Student: The target is a DUF922 domain-containing protein from Mesorhizobium: MLRGGDTDQLAKGQESDQRGNHLGHKHAWMFLLVNLALLGLGSREADARLRVTEKTEYFAVSGTSIAELLDSLRRAHSNFDAETHWDVSVNHTWRQSGKTCRMTSVDVSLKLTVLLPKLATKVPPDVQARWDKFLAGVIVHENGHVKLYKSTAKDLDRSLGALSRSCDVFLRDAAAVTQDGYKRMQKANDDYDAETDHGAKQGGTLF

The starting minibinder is: MEEEKETFTLILIFSFTREVKDKDGNKKITTKVQLELTITVTRTKKGDDITYKAQTKPSSDESQTNRYERFLQ

Modelled complex:
């Protein structure tokens, strides 16, 4: 290691006038950077990938007035006007070297299905306008769930991809990270529902 | 040098709480939810080279009703 310009170690002869931090900092940074670069080549995260499948399904809503449309919504489903179903599965591989296990690949599969109401009847223009505003609010809400599931699933993917442990605890710890991922995905979306009053704050009312 | 494969399955059960509002939107109800996950692991050994593959998923798609988020009006 050279103490070029910046000793030293890596040191040099102006210790008193150099704020040691300046000279030592430069040498420490240069030495640290070289060592981190060499060591960093050996410390790689697993090949991690998030795959998202999204589909939209519809159910019919009939009527010609707001009151009839509300009744049709209630008859279709007594306790919701739209929903998002989510399903997460994880595929990962790891390799044992001695007593150390290191994650080598992670594939998180996120499947999302959004169920939306769809008008099955012609309605007067003023009813159509109210429906369109209502549906826009529903879609904003469900898209919020979709966005949160995508971001939390990506966090799970990254957390697993960084995993390296003694092999006798690797599977236990990978399972714990996965459990925590499911918990955090659910909590983020429950908090979103609480903040938006299950979307009521985001959509126009049909009534 | 021989190649060995073993496959085993684990069931992972955990619970957490959810807070939901009733139909009137005024009362928070705390519900304890259990999620059951199936973990299938395949271990492959070829000499000193040991690799693992795992799949973790809900034990049944139909049985996991806590995976719905609903718009309420």
């Amino acid at each position: 290691m050279l103490r070029g310009g910046d000793t030293d170690q890596l040191a040099k002869g102006q210790e008193s006038d150099q704020r040691g931090n300046h000279l030592g900092h430069k040498h420490a940074w240069m030495f640290l950077l070289v060592n981190l670069a060499l060591l960093g080549l050996g410390s790689r995260e697993a090949d991690a990938r998030l795959r998202v499948t999204e589909k939209t399904e519809y159910f019919a809503v009939s009527g010609t007035s707001i009151a009839e449309l509300l009744d049709s919504l209630r008859r279709a489903h007594s306790n919701f006007d739209a929903e998002t179903h989510w399903d997460v599965s994880v595929n990962h591989t790891w390799r044992q070297s001695g007593k150390t296990c290191r994650m080598t690949s992670v594939d998180v599969s996120l499947k999302l299905t959004v169920l939306l109401p769809k008008l099955a009847t012609k309605v007067p223009p003023d009813v159509q306008a109210r429906w369109d505003k209502f549906l826009a609010g529903v879609i904003v809400h469900e898209n919020g769930h979709v966005k949160l599931y995508k971001s939390t699933a990506k966090d799970l993917d990254r957390s697993l991809g960084a995993l390296s442990r003694s092999c006798d605890v690797f599977l236990r710890d990978a399972a714990a990270v996965t459990q925590d991922g499911y918990k955090r995905m659910q909590k983020a979306n429950d908090d979103y529902d609480a903040e938006t009053d299950h979307g009521a704050k985001q959509g126009g009312t049909l009534f | 040098m021989e190649e060995e494969k073993e496959t085993f399955t684990l069931i992972l059960i955990f619970s957490f709480t959810r807070e939901v509002k009733d139909k009137d939107g005024n009362k928070k109800i705390t519900t304890k939810v259990q999620l059951e996950l199936t973990i299938t692991v395949t271990r492959t050994k070829k000499g000193d080279d040991i690799t693992y593959k795992a799949q973790t998923k809900p034990s049944s798609d139909e049985s996991q009703t806590n995976r719905y988020e609903r718009f309420l009006q």

Tutor: All structures and binding outcomes here are computed predictions, not measurements.

Student: S15->N, P58->L and T65->S in the binder: good idea or bad idea?

Tutor: Bad idea; predicted binding drops sharply, and no reliable complex emerges. Binder P58 rested against target Y182, while the other two had no stable contacts. That hardly explains so large a loss.

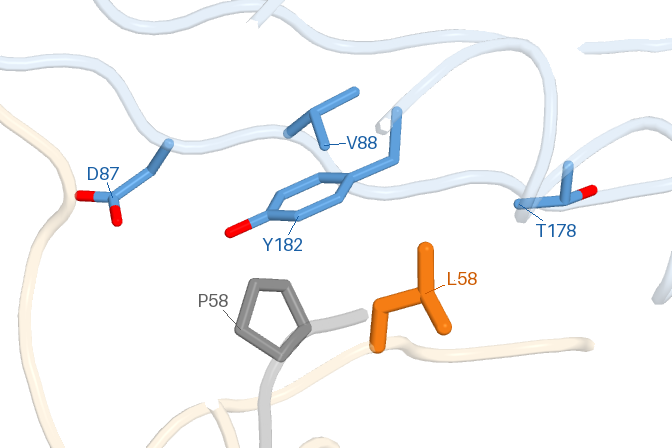
P58->L near target D87, V88, T178 and Y182, with the old side chain gray, the new orange and the target blue. Dashes in these pictures mark polar contacts in a single prediction; the description keeps to bonds found in a majority of the models.

Student: Do L10->V, T56->P and T65->S weaken or strengthen binding?

Tutor: They weaken it greatly in the prediction, leaving the placement uncertain. Binder L10 touched target L171, and T56, in the binder's third strand, paired backbones with target V90. Proline has no amide hydrogen, so it may disrupt that pairing.

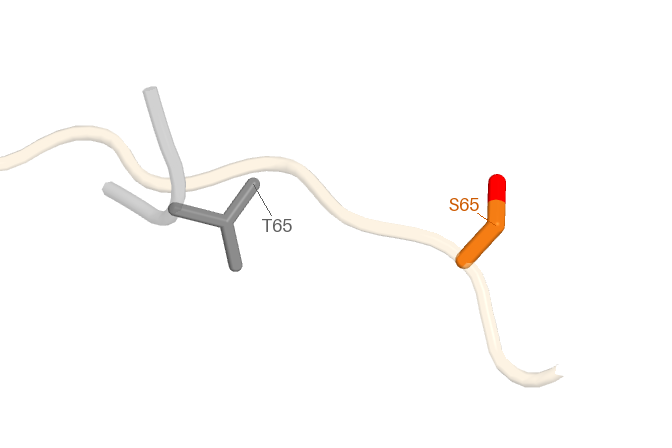
T65->S overlaid on the earlier pose, with no target residue close enough to draw.

Student: What consequence do Q55->N, K57->E and N66->D have?

Tutor: Predicted binding becomes much weaker, with no dependable pose. Binder Q55 hydrogen-bonded to target N91, K57 lay against target S89, and N66 made only glancing contact. Shortening one third-strand side chain and reversing another's charge may unsettle that strand.

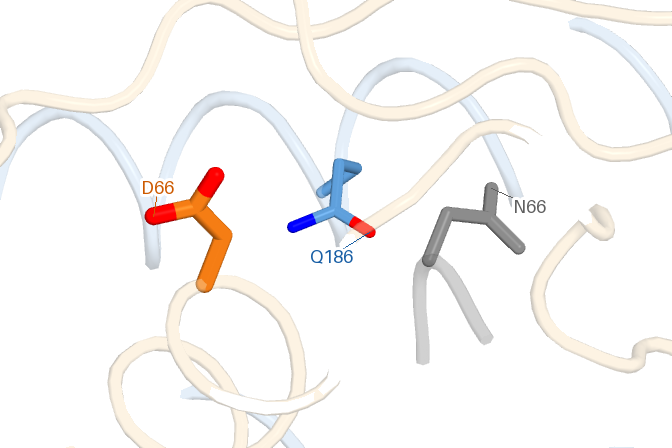
N66->D overlaid on the earlier pose, near target Q186.

Student: N66->D, R67->P and E69->F: good idea or bad?

Tutor: Good idea; predicted affinity rises, and this candidate becomes the current lead. The binder's fourth strand shifts along the target. D66 takes E69's former place against target H145 and Y149, hydrogen-bonding to Y149, Q186 and the T84 backbone, despite the nearby acids D190 and D193. P67 meets target F80, F69 meets target N79, and binder Y68 occupies the site binder F71 held. The new alignment probably matters more than any single mutation.

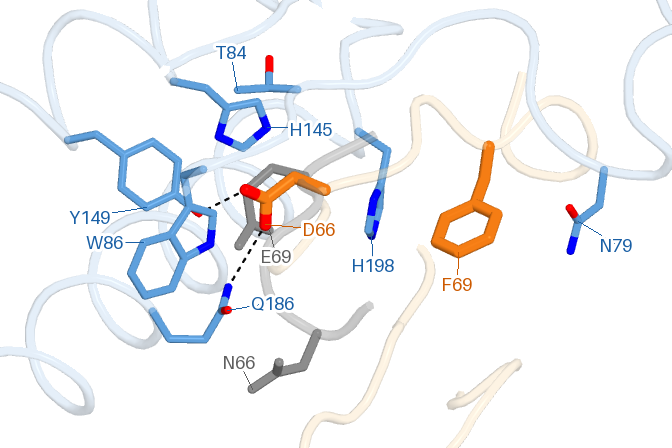
N66->D and E69->F, with the old binder overlaid on the new pose, near target N79, T84, H145 and Y149.

Student: Do F8->E, T40->P and Q55->N weaken or strengthen the current lead?

Tutor: They weaken predicted binding severely, and no convincing complex forms. Binder F8 and Q55 touched target L171 and N91. T40 had no lasting contact, but proline there could distort the binder's second strand.

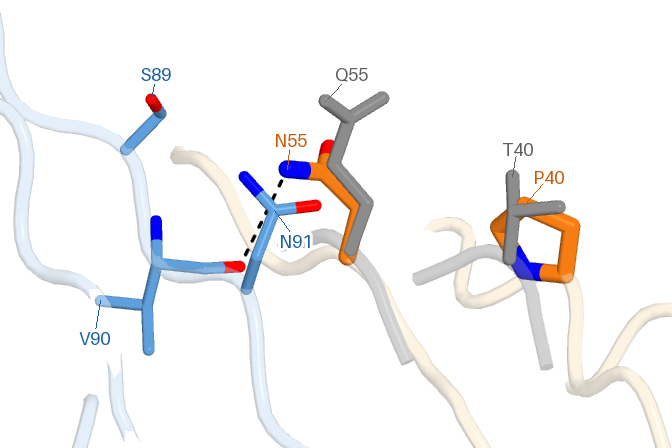
Q55->N and T40->P, with target S89, V90 and N91.

Student: What follows from F8->E, T65->S and F71->K?

Tutor: Predicted binding becomes weaker. E8 gives up target L171, S65 adds a hydrogen bond to target E83, and K71 leaves the fringe of target N79 for H198, A200 and T205. With these gains, the contacts don't clearly explain the decline.

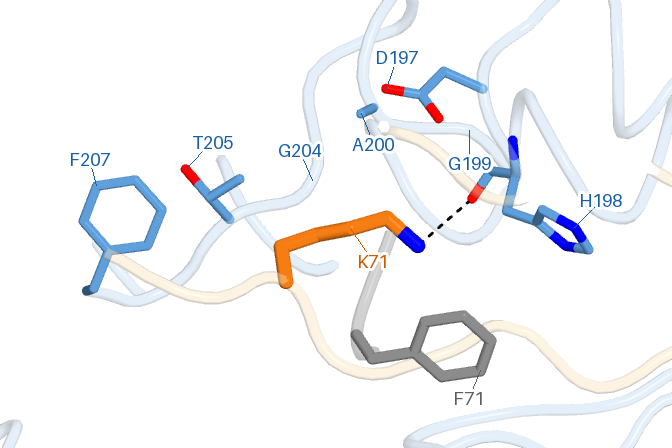
F71->K, with the old binder overlaid on the new pose, near target H198, A200 and T205.

Student: K21->H, Y52->M and R70->Q: good idea or bad?

Tutor: Bad idea; predicted binding falls steeply. Binder R70 formed a salt bridge with target D81 and hydrogen bonds to the backbone of L73, H77, S78 and F80. Neutral Q70 merely rests on target H198, plausibly the main cost. M52 also loses a hydrogen bond to target Q96, and H21 trades target H198 for A194.

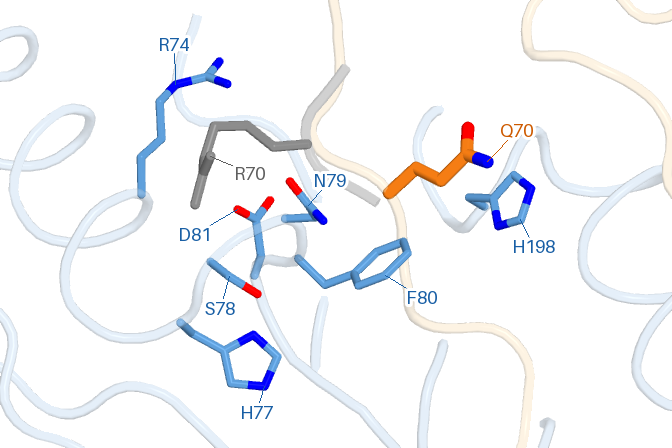
R70->Q near target R74, H77 through D81, and H198.

Student: Do L10->M, F16->Y and K21->W weaken or strengthen binding?

Tutor: Neither; predicted binding is about steady, so the current lead stays. M10 keeps target L171, Y16 keeps Q186 and adds K183, and W21 leans on H198 instead of hydrogen-bonding to it. These first-strand positions seem to have some latitude.

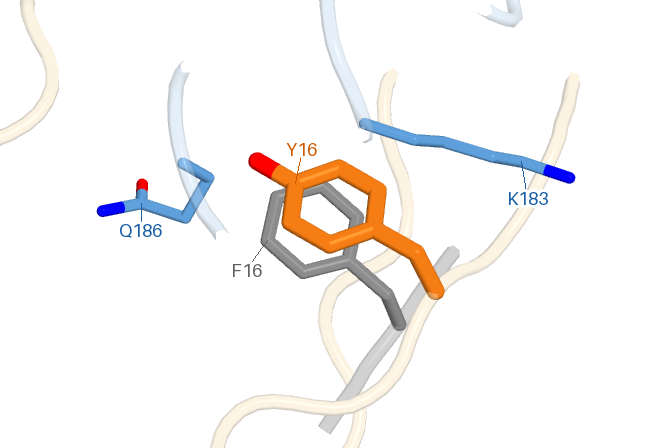
F16->Y beside target K183 and Q186.

Student: What consequence do R18->K, V41->L and F69->L have?

Tutor: Predicted binding becomes far weaker, without a trustworthy pose. Binder R18 formed a salt bridge with target D190, V41 nestled against target W94 and L171, and F69 covered target N79. Each mutation preserves charge or hydrophobicity, so shape may matter somewhere here.

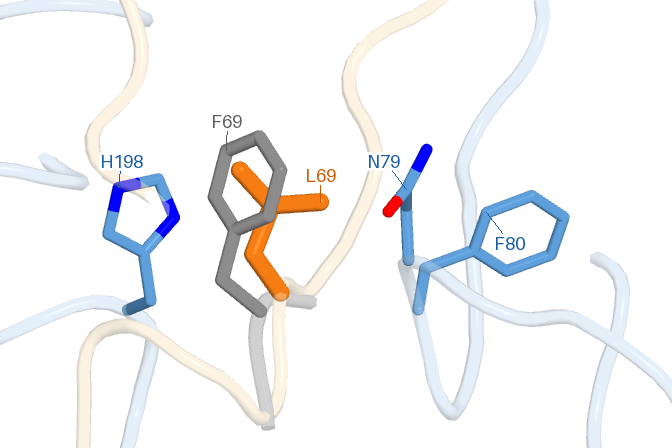
F69->L near target N79, F80 and H198.

Student: K53->F, Q64->F and R70->E: good idea or bad?

Tutor: Bad idea; predicted binding plunges and the binder shifts. F53 settles against target N91 and T93, but F64 loses backbone pairing with target W86. E70 keeps none of arginine's network, and target D81 would probably repel an acid.

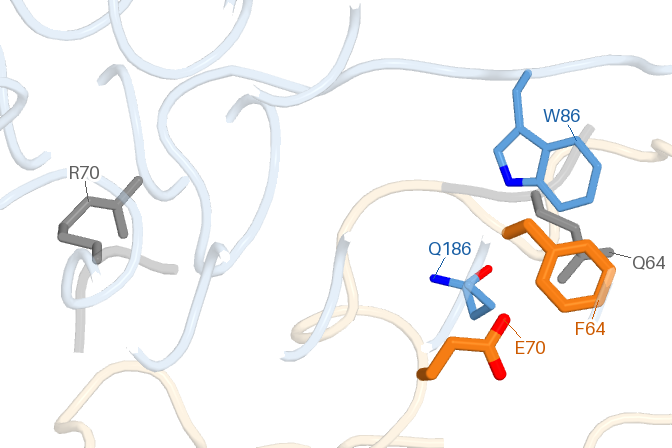
R70->E and Q64->F, with the old binder overlaid on the new pose, and target W86 and Q186.

Student: Do F16->Y, D22->N and Q73->T weaken or strengthen binding?

Tutor: They weaken it substantially in the model. Y16 touches target K183 and Q186, as it did when tolerated earlier. Binder loop positions 22 and 73 only skimmed the target, and now lie by its H198 and F207. Binder T51 loses target R95, but the contacts offer no clear cause.

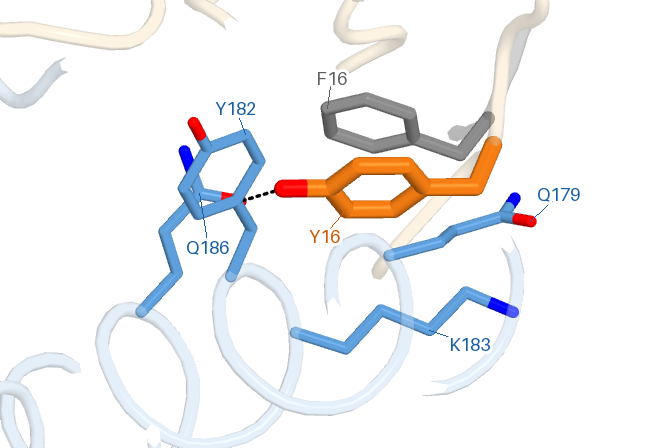
F16->Y, with the old binder overlaid on the new pose, near target Q179, Y182, K183 and Q186.

Student: What happens with F16->L, D66->G and F69->M?

Tutor: Predicted binding becomes much weaker, and the pose moves. L16 still reaches target Q186, but G66 loses all of aspartate's contacts, M69 only grazes target F80, and binder Y68 unpairs from target D81 and A82. Flexible glycine may loosen the whole fourth strand.

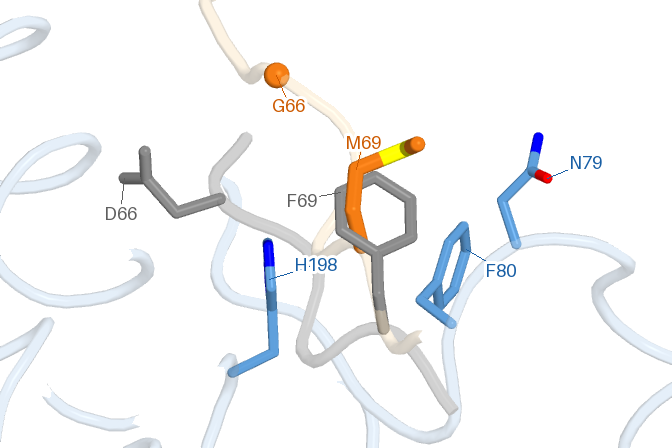
D66->G and F69->M, with the old binder overlaid on the new pose, and target N79, F80 and H198.

Student: I50->Q, Y68->F and F69->S: good idea or bad?

Tutor: Bad idea; predicted binding drops heavily, with no settled placement. Binder I50 paired with target Q96, and Y68 sat among target A82, V138 and H141, hydrogen-bonding to the G204 backbone. Losing Y68's hydroxyl or F69's ring against target N79 could each contribute.

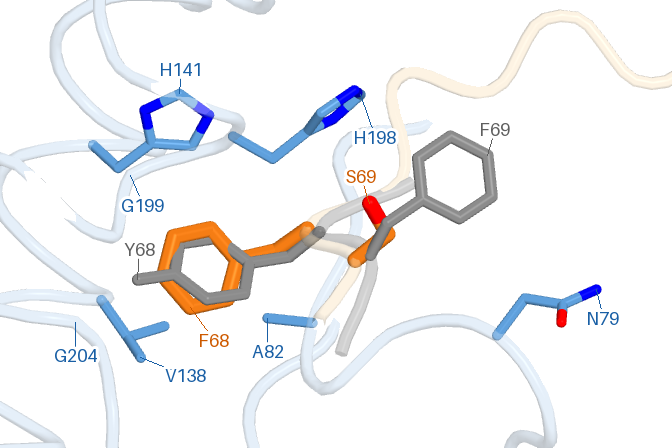
Y68->F and F69->S near target N79, A82, V138, H141 and G204.

Student: Do F8->E, P58->L and Q73->E weaken or strengthen binding?

Tutor: They strengthen predicted binding, and this candidate becomes the current lead. Binder P58 only brushed the target, whereas L58 fits against its V88, T178 and Y182. E8 releases target L171, and E73 stays peripheral. Leucine's fuller packing is the likeliest reason, though it isn't isolated, and its earlier appearance in a poor candidate suggests context matters.

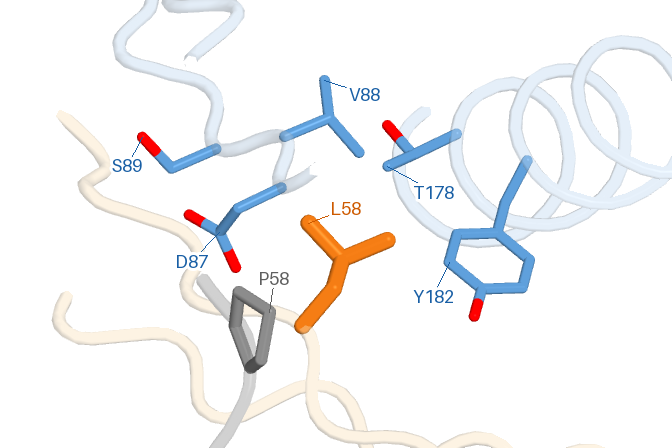
P58->L near target D87, V88, S89, T178 and Y182.

Student: What consequence do E8->Q, V20->G and Q64->L have?

Tutor: Predicted binding becomes far weaker. Position 8 remains out of contact, and G20 loses valine's packing on target D190. L64 stays paired with target W86 but loses glutamine's other hydrogen bonds, including one to Y182, suggesting that this site favors a polar side chain.

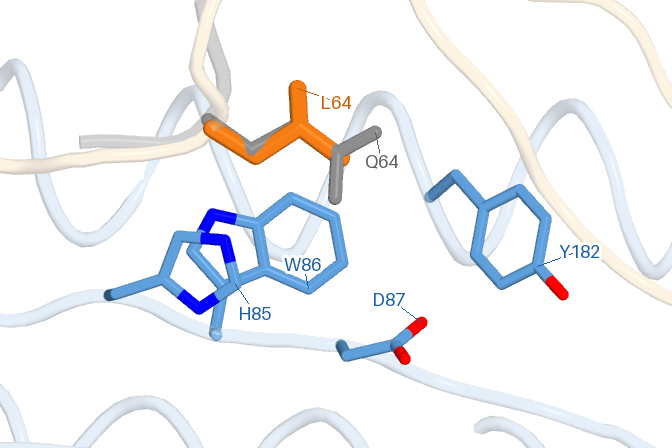
Q64->L beside target H85, W86, D87 and Y182.

Student: K53->E, Q64->A and R70->K: good idea or bad?

Tutor: Bad idea; predicted binding drops sharply, and no credible pose remains. Binder K53 touched target T93. Alanine cannot make Q64's side-chain hydrogen bonds, and lysine, though positive, probably cannot match R70's branched reach around target D81.

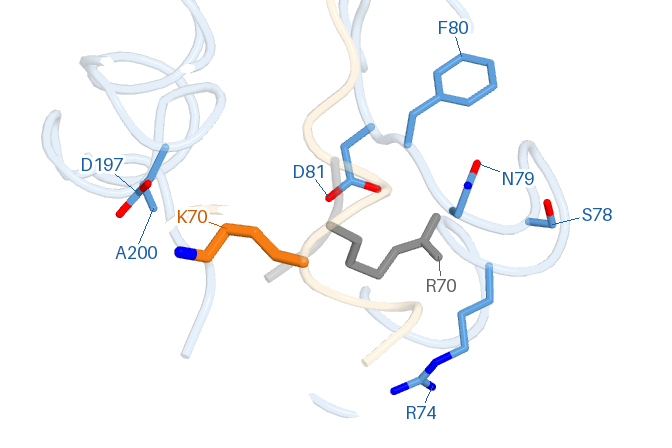
R70->K overlaid on the earlier pose, near target R74, S78, N79, F80 and D81.

Student: Which candidate is best overall?

Tutor: The one carrying F8->E, P58->L, N66->D, R67->P, E69->F and Q73->E, with a confidently modelled interface and far better predicted binding than the start: MEEEKETETLILIFSFTREVKDKDGNKKITTKVQLELTITVTRTKKGDDITYKAQTKLSSDESQTDPYFRFLE

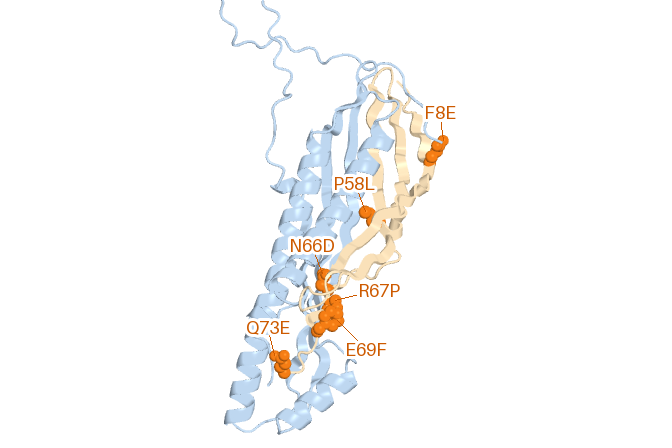
The final complex, with the target pale blue, the binder pale orange and side chains changed from the start as orange spheres.

Student: What does this target want from a binder?

Tutor: The predictions favor backbone pairing, with binder positions 50 to 56 along target Q96 to V90, and 64 to 68 along target W86 to D81. They favor arginine at binder 70 for target D81 and its neighboring loop, tyrosine at 68 for the V138 and H141 pocket, aspartate at 66 for Y149, and polar glutamine at 64 by W86 and Y182. Hydrophobic binder L58 and V41 cover target Y182 and W94, with F69 on N79 and R18 countering D190.

They disfavor proline at 40 or 56, glycine at 20 or 66, and replacing Q64, F69 or R70. Because mutations always come in groups, each individual preference remains an inference.